# A nanobody against a globin-coupled chemotaxis protein

The surface this nanobody covers is mostly helical. Acidic side chains border a nonpolar patch on one side, while phenylalanines and methionines gather near the target's N-terminus on the other. The target is a globin-coupled methyl-accepting chemotaxis protein from Roseobacteraceae, possibly just one domain of it.

Target: MLAVKQISLVRNDFRRLAPVRPEMFKRFYERLFEIAPHTRDLYSESLTEEAIRVNGLLEIAFLSLDHPQAMFATLHTLGRDFSGFGIWETQSDLVVDLLVEVFAEFGGEDWGTELEKAWHSVLSFIAQGMKEGVVPKGAIA

Starting nanobody: EVQLVESGGGLVQPGGSLRLSCAASGFFFRLRGMSWVRQAPGKGLEWIGRIFPYGDPDYNPSLESLVTISRDNSKNTLYLQMNSLRAEDTATYYCARDTYYFEGFEPYYGMDVWGQGTTVTVSS

Folding the sequences together gives this model.
């Protein structure tokens, strides 16, 4: 089970990151373009605008974790809204890992094994929920 | 491109020891759990064990006394040490990258990327 403690750790850390999120998410895209240069053509907006979008995604996703009765529907909707933007549909594993790497880069003295594991688990859960919204498994029946 | 390349296989005498390596590239190795799996000729896949990024290895109980899994994150390399090898340990040995998937809130581990394998033959 995705642990309540892991969610709490991630939310607290995301709140701590608030003053540096614009720089942090721009760093994410810079590293993405280094690792996967072909992805540069998928993004037509400035990196500042893309950083705002990914920050908004994460804020909505974290809010949904407080509302289990609507959570999966919210994650599905986020997946559809971000469909065709960047690499979320096809390379969510890379996105998750890179986000964790970048959060660790900005993590300071509070960053440790427990927090890193929590981030990886929570982001993997969110990414799966979003992917399910783009390719609904129940719809094929 | 995610790649896993096993090496260190070959012919070894019964009672001998062998260390297999798995070189990883194209992903953040330090963030991923890794598994070893083997397939004896004409047999199905047998899971040997895994090593978590932050925890001790977890072994197939039937093989636990014979194997040791370790990793070196600075070299992006996974290792399998095998001792007291027997003819029945003849197999192709694969490394694999672990992944999460969720059913509801429950996490399950699977393997999403596999190497080509390295062959170990235990014969006198």
């Amino acid at each position: 089970m995705l642990a309540v403690k892991q969610i709490s750790l991630v939310r607290n850390d995301f709140r701590r990151l608030a003053p540096v999120r614009p720089e942090m998410f721009k760093r994410f895209y810079e590293r993405l373009f280094e690792i996967a240069p072909h992805t540069r053509d998928l993004y037509s907006e400035s990196l500042t605008e893309e950083a705002i979008r990914v920050n908004g995604l994460l804020e909505i996703a974290f809010l949904s974790l407080d509302h289990p009765q609507a959570m999966f529907a919210t994650l599905h909707t986020l997946g559809r809204d971000f469909s065709g933007f960047g690499i979320w549909e096809t390379q969510s594993d890379l996105v998750v890992d890179l986000l964790v790497e970048v959060f660790a880069e900005f993590g300071g003295e509070d960053w440790g094994t427990e927090l890193e594991k929590a981030w990886h688990s929570v982001l993997s859960f969110i990414a799966q929920g979003m992917k399910e919204g783009v390719v609904p498994k129940g719809a094929i029946a | 491109e995610v790649q896993l390349v096993e090496s260190g296989g070959g012919l070894v005498q019964p009672g001998g020891s062998l260390r297999l390596s798995c070189a990883a590239s194209g992903f953040f190795f330090r963030l991923r759990g890794m598994s070893w799996v083997r397939q004896a000729p004409g047999k199905g896949l047998e899971w040997i064990g895994r090593i978590f990024p932050y925890g001790d290895p977890d072994y197939n109980p039937s093989l636990e006394s014979l194997v040791t899994i370790s990793r070196d994150n600075s070299k992006n390399t996974l290792y399998l040490q095998m001792n007291s090898l027997r003819a029945e340990d003849t197999a192709t040995y694969y490394c694999a990258r672990d992944t999460y998937y969720f059913e509801g809130f429950e996490p399950y581990y699977g393997m999403d990327v596999w190497g080509q394998g390295t062959t170990v033959t235990v014969s006198s």

Numbering is sequential along each chain. Every structure and every effect on binding comes from a computer's prediction and assessment of the interface, not from measurement.

Initially, the binder's CDR1 loop lies across target Asp97 and Glu101, CDR2 meets target Glu116 and Lys117, and CDR3 reaches target Phe125 and Met1. Each mutant is made from and compared with the reference, the best design so far.

## 1. Proline in place of Tyr101

What does proline do at this CDR3 position? The mutant ranks far lower and has no reliable pose. Tyr101 only grazes target Gln128, so lost contact explains little. Its ring may support the loop, or proline may distort the backbone.

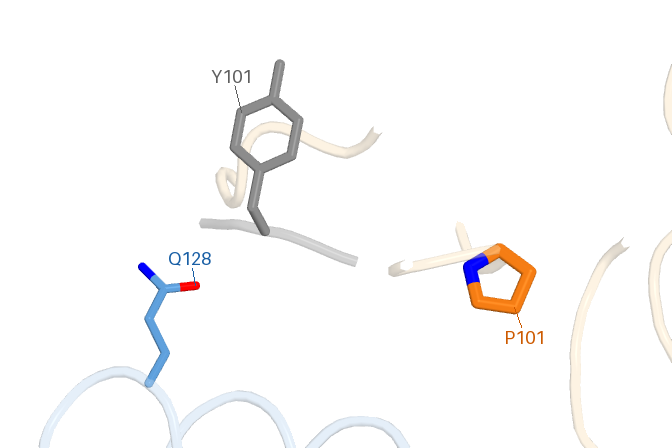
Proline (orange) in place of Tyr101 (gray), overlaid on the reference pose, with target Gln128 (blue). Dashes in these pictures mark polar contacts in a single prediction; the text follows the consensus of the predictions, so the two can differ.

## 2. Asparagine in place of Tyr100

How does a small amide fare one position earlier? It is predicted to be strongly deleterious. Tyr100 rests against target His120 and Ser124, whereas the mutant cannot be placed with confidence. Asparagine may be too polar for this site.

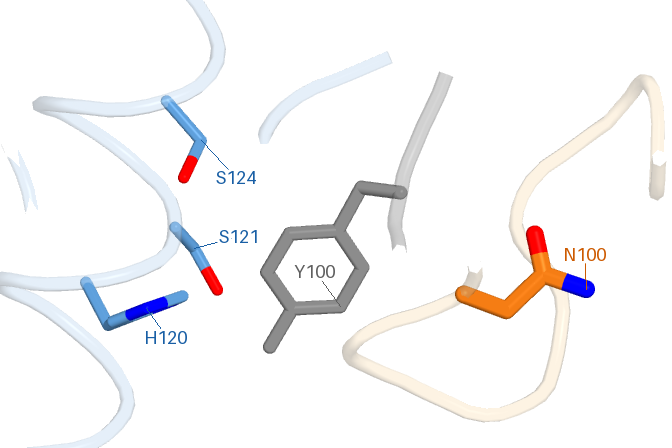
Asparagine in place of Tyr100, with target His120, Ser121 and Ser124.

## 3. Isoleucine in place of Tyr100

What about a branched hydrocarbon here? The modelled interface improves, and this mutant becomes the reference.

The contacts do not readily explain why. Ile100 gives up tyrosine's packing and only brushes target Ser124. Binder Phe105 gains contact with target Leu2, but binder Arg32 loses its packing and salt bridge with target Asp93, and binder Glu106 its hydrogen bond to the target's Met1 backbone. Perhaps a compact nonpolar residue lets CDR3 settle better.

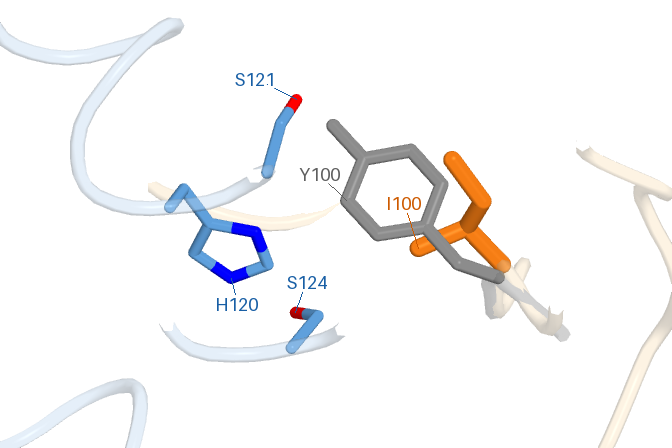
Isoleucine in place of Tyr100, with target His120, Ser121 and Ser124.

## 4. Phenylalanine in place of Ile100

What happens if a ring returns, without the hydroxyl? The modelled interface deteriorates sharply. Phe100 presses on target Ser124 more than isoleucine does, but binder Phe105 loses target Leu2. Being nonpolar is apparently not enough, and shape seems to matter too.

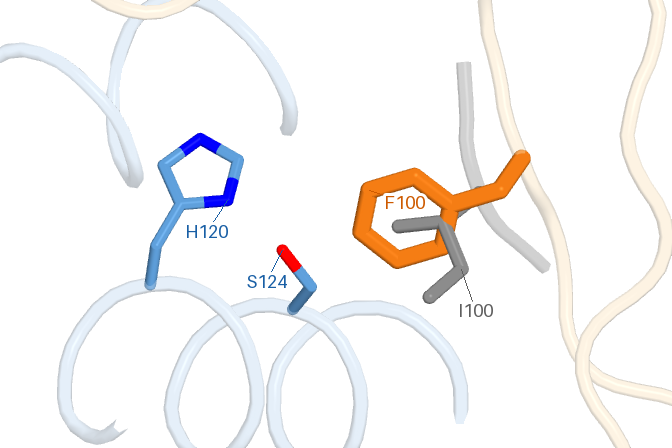
Phenylalanine in place of Ile100, with target His120 and Ser124.

## 5. Tyrosine in place of Phe102

How does an added hydroxyl affect this CDR3 ring? The mutant ranks lower. Like phenylalanine, tyrosine lies against target Phe125 and Gln128 and makes a backbone hydrogen bond with the latter. However, it loses target Ser124, and binder Phe105 parts from target Leu2. Accommodating the hydroxyl may nudge the loop.

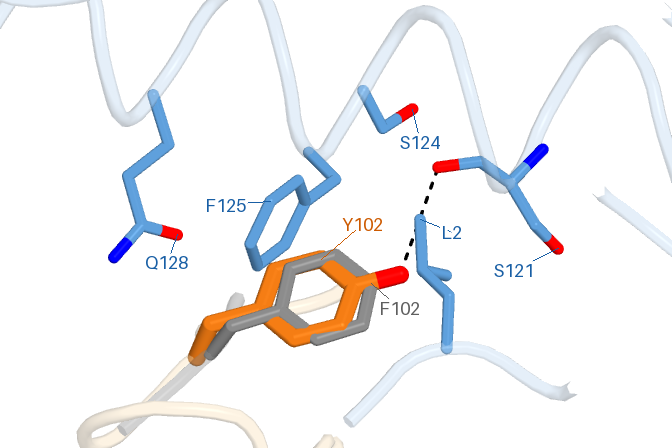
Tyrosine in place of Phe102, with target Leu2, Ser121, Ser124, Phe125 and Gln128.

## 6. Serine in place of Tyr101

What follows from keeping a hydroxyl here but removing the ring? The mutation is predicted to be strongly deleterious. Tyrosine's faint contact with target Gln128 gives way to an uncertain pose. Serine lacks proline's backbone constraint, so their shared outcome points to the missing ring, which may brace CDR3.

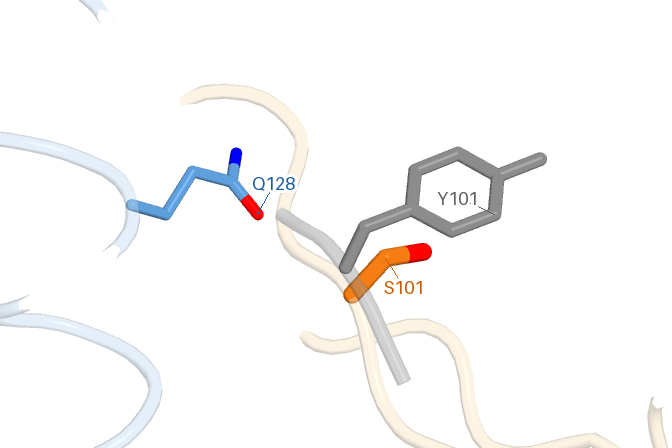
Serine in place of Tyr101, with target Gln128.

## 7. Aspartate in place of Phe52

What does exchanging a CDR2 ring for an acid do? It is predicted to be strongly beneficial, and Asp52 joins Ile100 in the reference. Phe52 has no consistent target contact, while aspartate just reaches target Lys117. Attraction between opposite charges may help, as may removing an unused hydrophobic ring, but so light a contact leaves the cause uncertain.

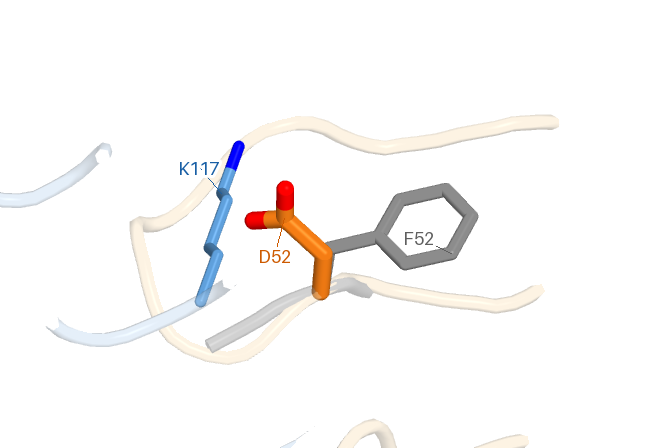
Aspartate in place of Phe52, with target Lys117.

## 8. Valine in place of Pro107

How does CDR3 respond to valine here? The mutant ranks about the same, so the reference keeps proline. Both residues lie against target Met1, suggesting that this contact does not require proline's rigid ring.

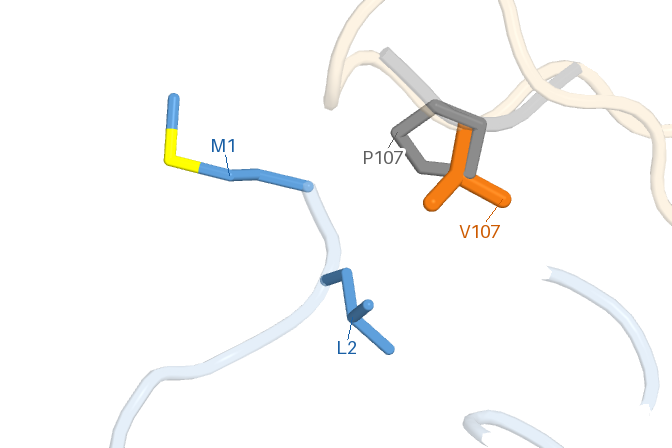
Valine in place of Pro107, with target Met1 and Leu2.

## 9. Leucine in place of Pro107

And with the longer leucine? The mutation is predicted to be neutral and is not kept. Contact with target Met1 persists, while binder Ile100 gains packing against target Ser124 and binder Phe102 against target Leu2. Extra contacts need not raise a design's rank.

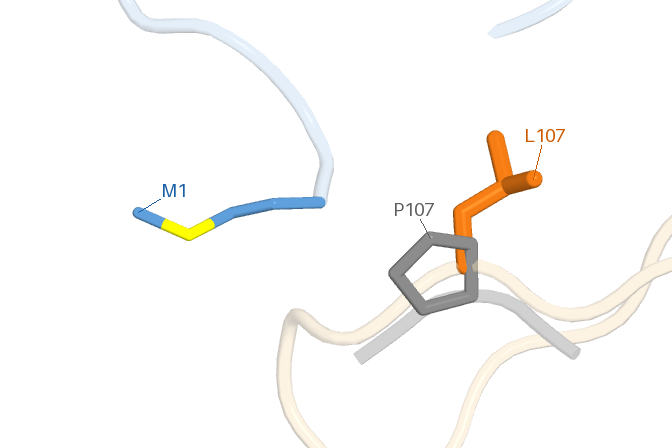
Leucine in place of Pro107, with target Met1.

## 10. Tryptophan in place of Phe28

What comes of enlarging this CDR1 ring? The modelled interface deteriorates. Either ring meets target Ile35, Leu94, Asp97, Leu98 and Glu101. With tryptophan, though, binder Leu31 loses target Glu101, and binder Arg32 loses the hydrogen bond it makes in the reference to the target's Asp93 backbone. The added bulk may displace these neighbours.

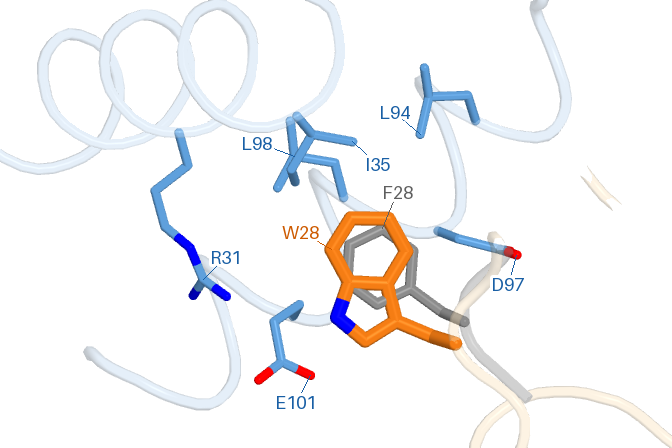
Tryptophan in place of Phe28, with target Arg31, Ile35, Leu94, Asp97, Leu98 and Glu101.

## 11. Tryptophan in place of Pro107

How does the same large ring fare in CDR3? This mutant ranks far lower. Tryptophan retains proline's packing against target Met1 and adds a hydrogen bond to its backbone, so the contacts do not explain the drop. Since valine and leucine are tolerated, a size limit is plausible.

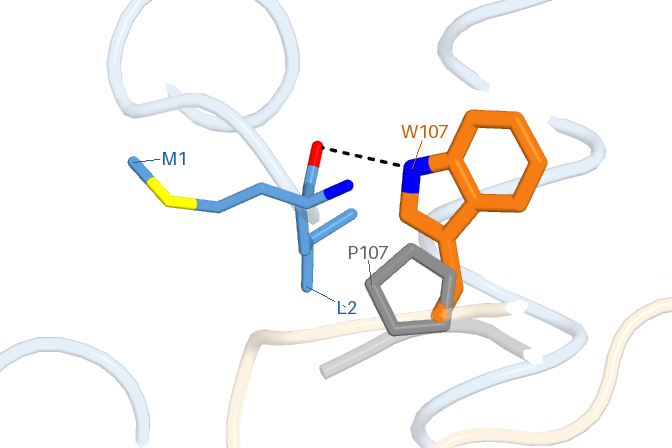
Tryptophan in place of Pro107, with target Met1 and Leu2.

## 12. Asparagine in place of Phe102

What if this ring becomes a small polar group? The modelled interface deteriorates greatly. Of phenylalanine's target partners, Ser124, Phe125 and Gln128, asparagine keeps only Phe125, and the backbone hydrogen bond disappears. Binder Arg32 regains its packing and salt bridge with target Asp93, apparently too little to compensate.

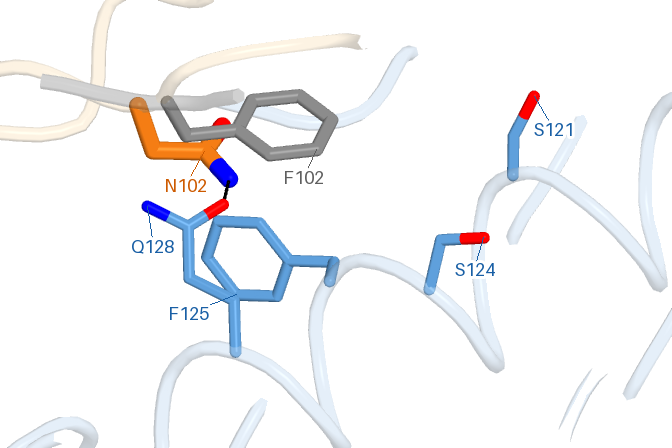
Asparagine in place of Phe102, with target Ser121, Ser124, Phe125 and Gln128.

## 13. Tyrosine in place of Glu103

Does trading a CDR3 charge for a ring matter? The predicted effect is neutral, and glutamate stays. Neither residue contacts the target consistently, which probably explains why such different chemistries rank alike.

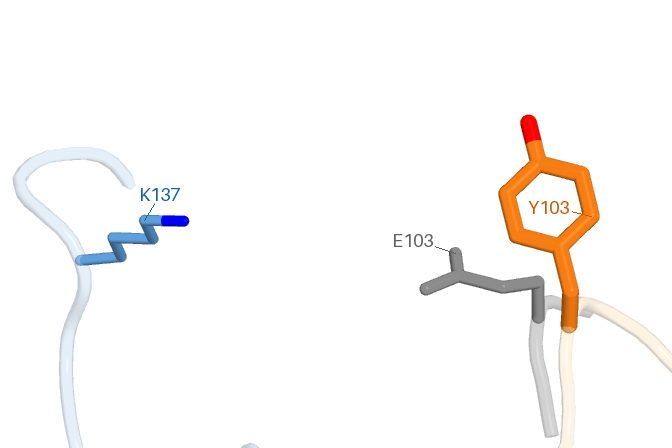
Tyrosine in place of Glu103, with target Lys137.

## 14. Phenylalanine in place of Tyr54

What happens when this CDR2 ring has no hydroxyl? The mutant ranks far lower. Tyrosine rests against target Thr113 and Lys117 and hydrogen-bonds to target Glu116. Phenylalanine touches all three but cannot make that bond, likely leaving the carboxylate less well satisfied. Binder Arg32 also loses its bond to the target's Asp93 backbone.

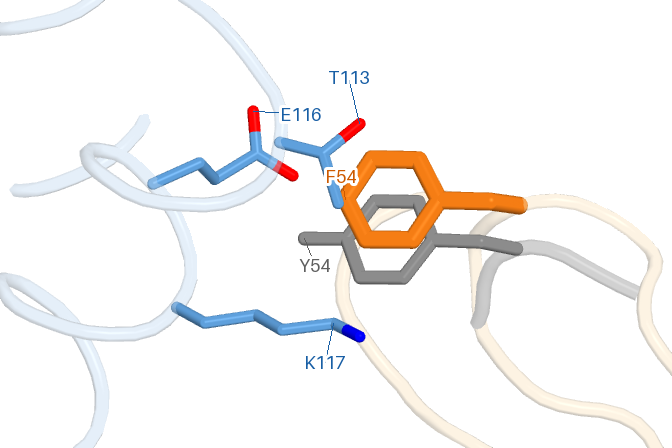
Phenylalanine in place of Tyr54, with target Thr113, Glu116 and Lys117.

## 15. Serine in place of Leu31

How does CDR1 respond to a small polar residue here? The mutation is predicted to be strongly deleterious, and no dependable pose emerges. Leucine nestles among target Asp97, Val100, Glu101 and Glu116. It probably covers the valine and the carbon portions of the acids, which serine is too short and polar to do.

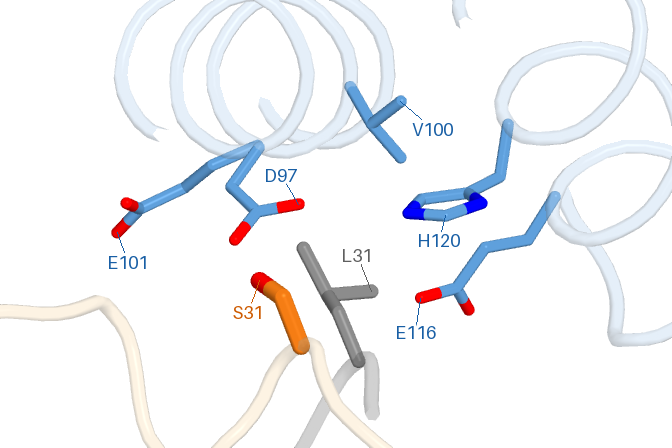
Serine in place of Leu31, with target Asp97, Val100, Glu101, Glu116 and His120.

## 16. Asparagine in place of Arg32

What does an uncharged amide do at the next CDR1 position? The modelled interface deteriorates sharply. Arginine forms a salt bridge with target Asp97 and a hydrogen bond to the target's Asp93 backbone. Asparagine makes only a hydrogen bond to Asp97, and the pose shifts, suggesting that charge and reach help position the binder.

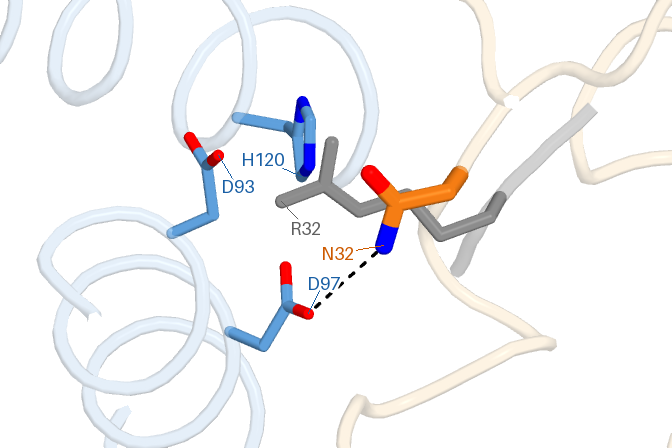
Asparagine in place of Arg32, with target Asp93, Asp97 and His120.

## 17. Tryptophan in place of Tyr54

How does a different aromatic hydrogen-bond donor compare? It ranks lower, though the drop is smaller than with phenylalanine. Tryptophan keeps the contacts with target Thr113 and Lys117 and the hydrogen bond to target Glu116, which it now also leans against. A donor seems valuable here, with tyrosine perhaps offering the better geometry.

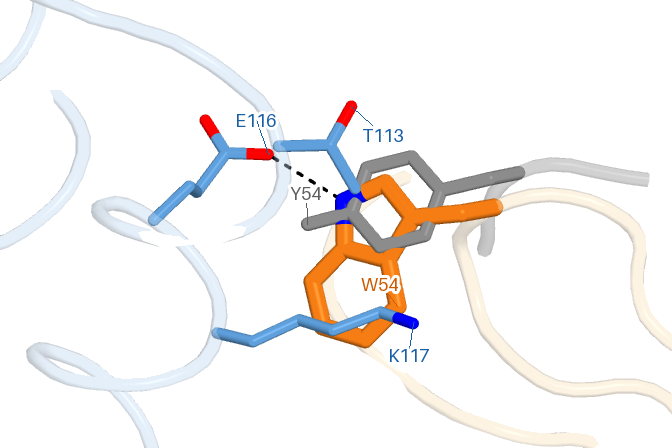
Tryptophan in place of Tyr54, with target Thr113, Glu116 and Lys117.

## 18. Tyrosine in place of Arg32

What about a long but uncharged side chain here? It is predicted to be strongly deleterious. Where arginine engages target Asp93 and Asp97, the mutant yields no trustworthy pose. Together with asparagine, this suggests that the acidic patch prefers a flexible, positively charged partner.

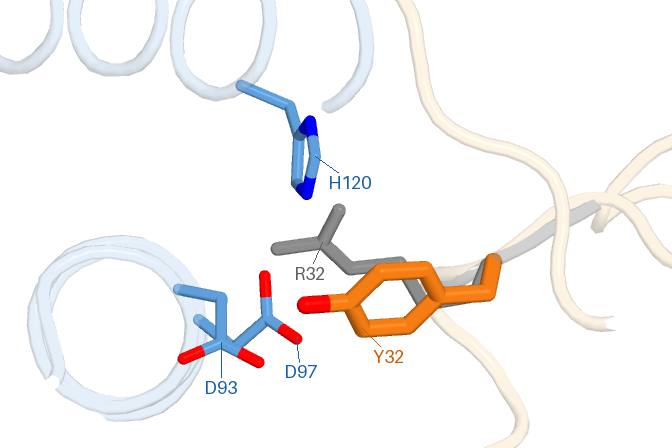
Tyrosine in place of Arg32, overlaid on the reference pose, with target Asp93, Asp97 and His120.

## What the target wants

The best design carries isoleucine in place of Tyr100 and aspartate in place of Phe52. It ranks far higher than the start, and its interface is predicted with confidence.

Final nanobody: EVQLVESGGGLVQPGGSLRLSCAASGFFFRLRGMSWVRQAPGKGLEWIGRIDPYGDPDYNPSLESLVTISRDNSKNTLYLQMNSLRAEDTATYYCARDTIYFEGFEPYYGMDVWGQGTTVTVSS

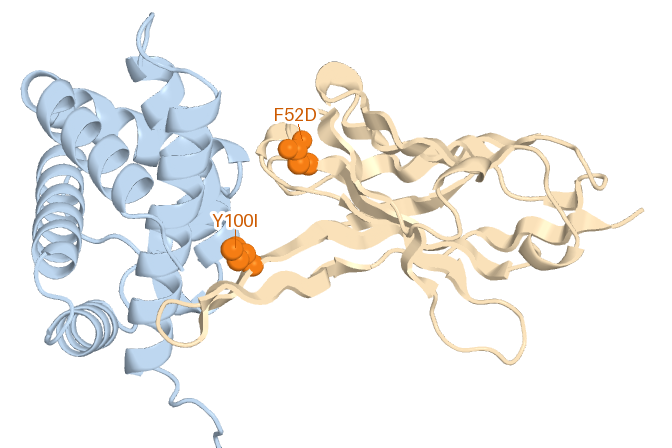
The final complex, with the target pale blue, the binder pale orange and its changed side chains, Asp52 and Ile100, as orange spheres.

On the acidic side, the predictions favor binder Phe28 and Leu31 for packing, Arg32 to pair with target Asp97, and Tyr54 to donate a hydrogen bond to target Glu116. In CDR3, they favor Phe102 against target Ser124, Phe125 and Gln128. Salt bridges from binder Arg30 and Arg97, and binder Phe105 against target Met71 and Phe125, complete the modelled interface, though no mutant tests them.

Binder positions with little contact matter too: the predictions favor aspartate at 52, a compact nonpolar residue at 100 and tyrosine at 101. Position 103 tolerates tyrosine, and 107 valine or leucine. The changes predicted to be worth avoiding are small polar residues at 31 and 100 to 102, a hydroxyl on the ring at 102, loss of the charge at 32 or the donor at 54, and tryptophan at 28, 54 or 107.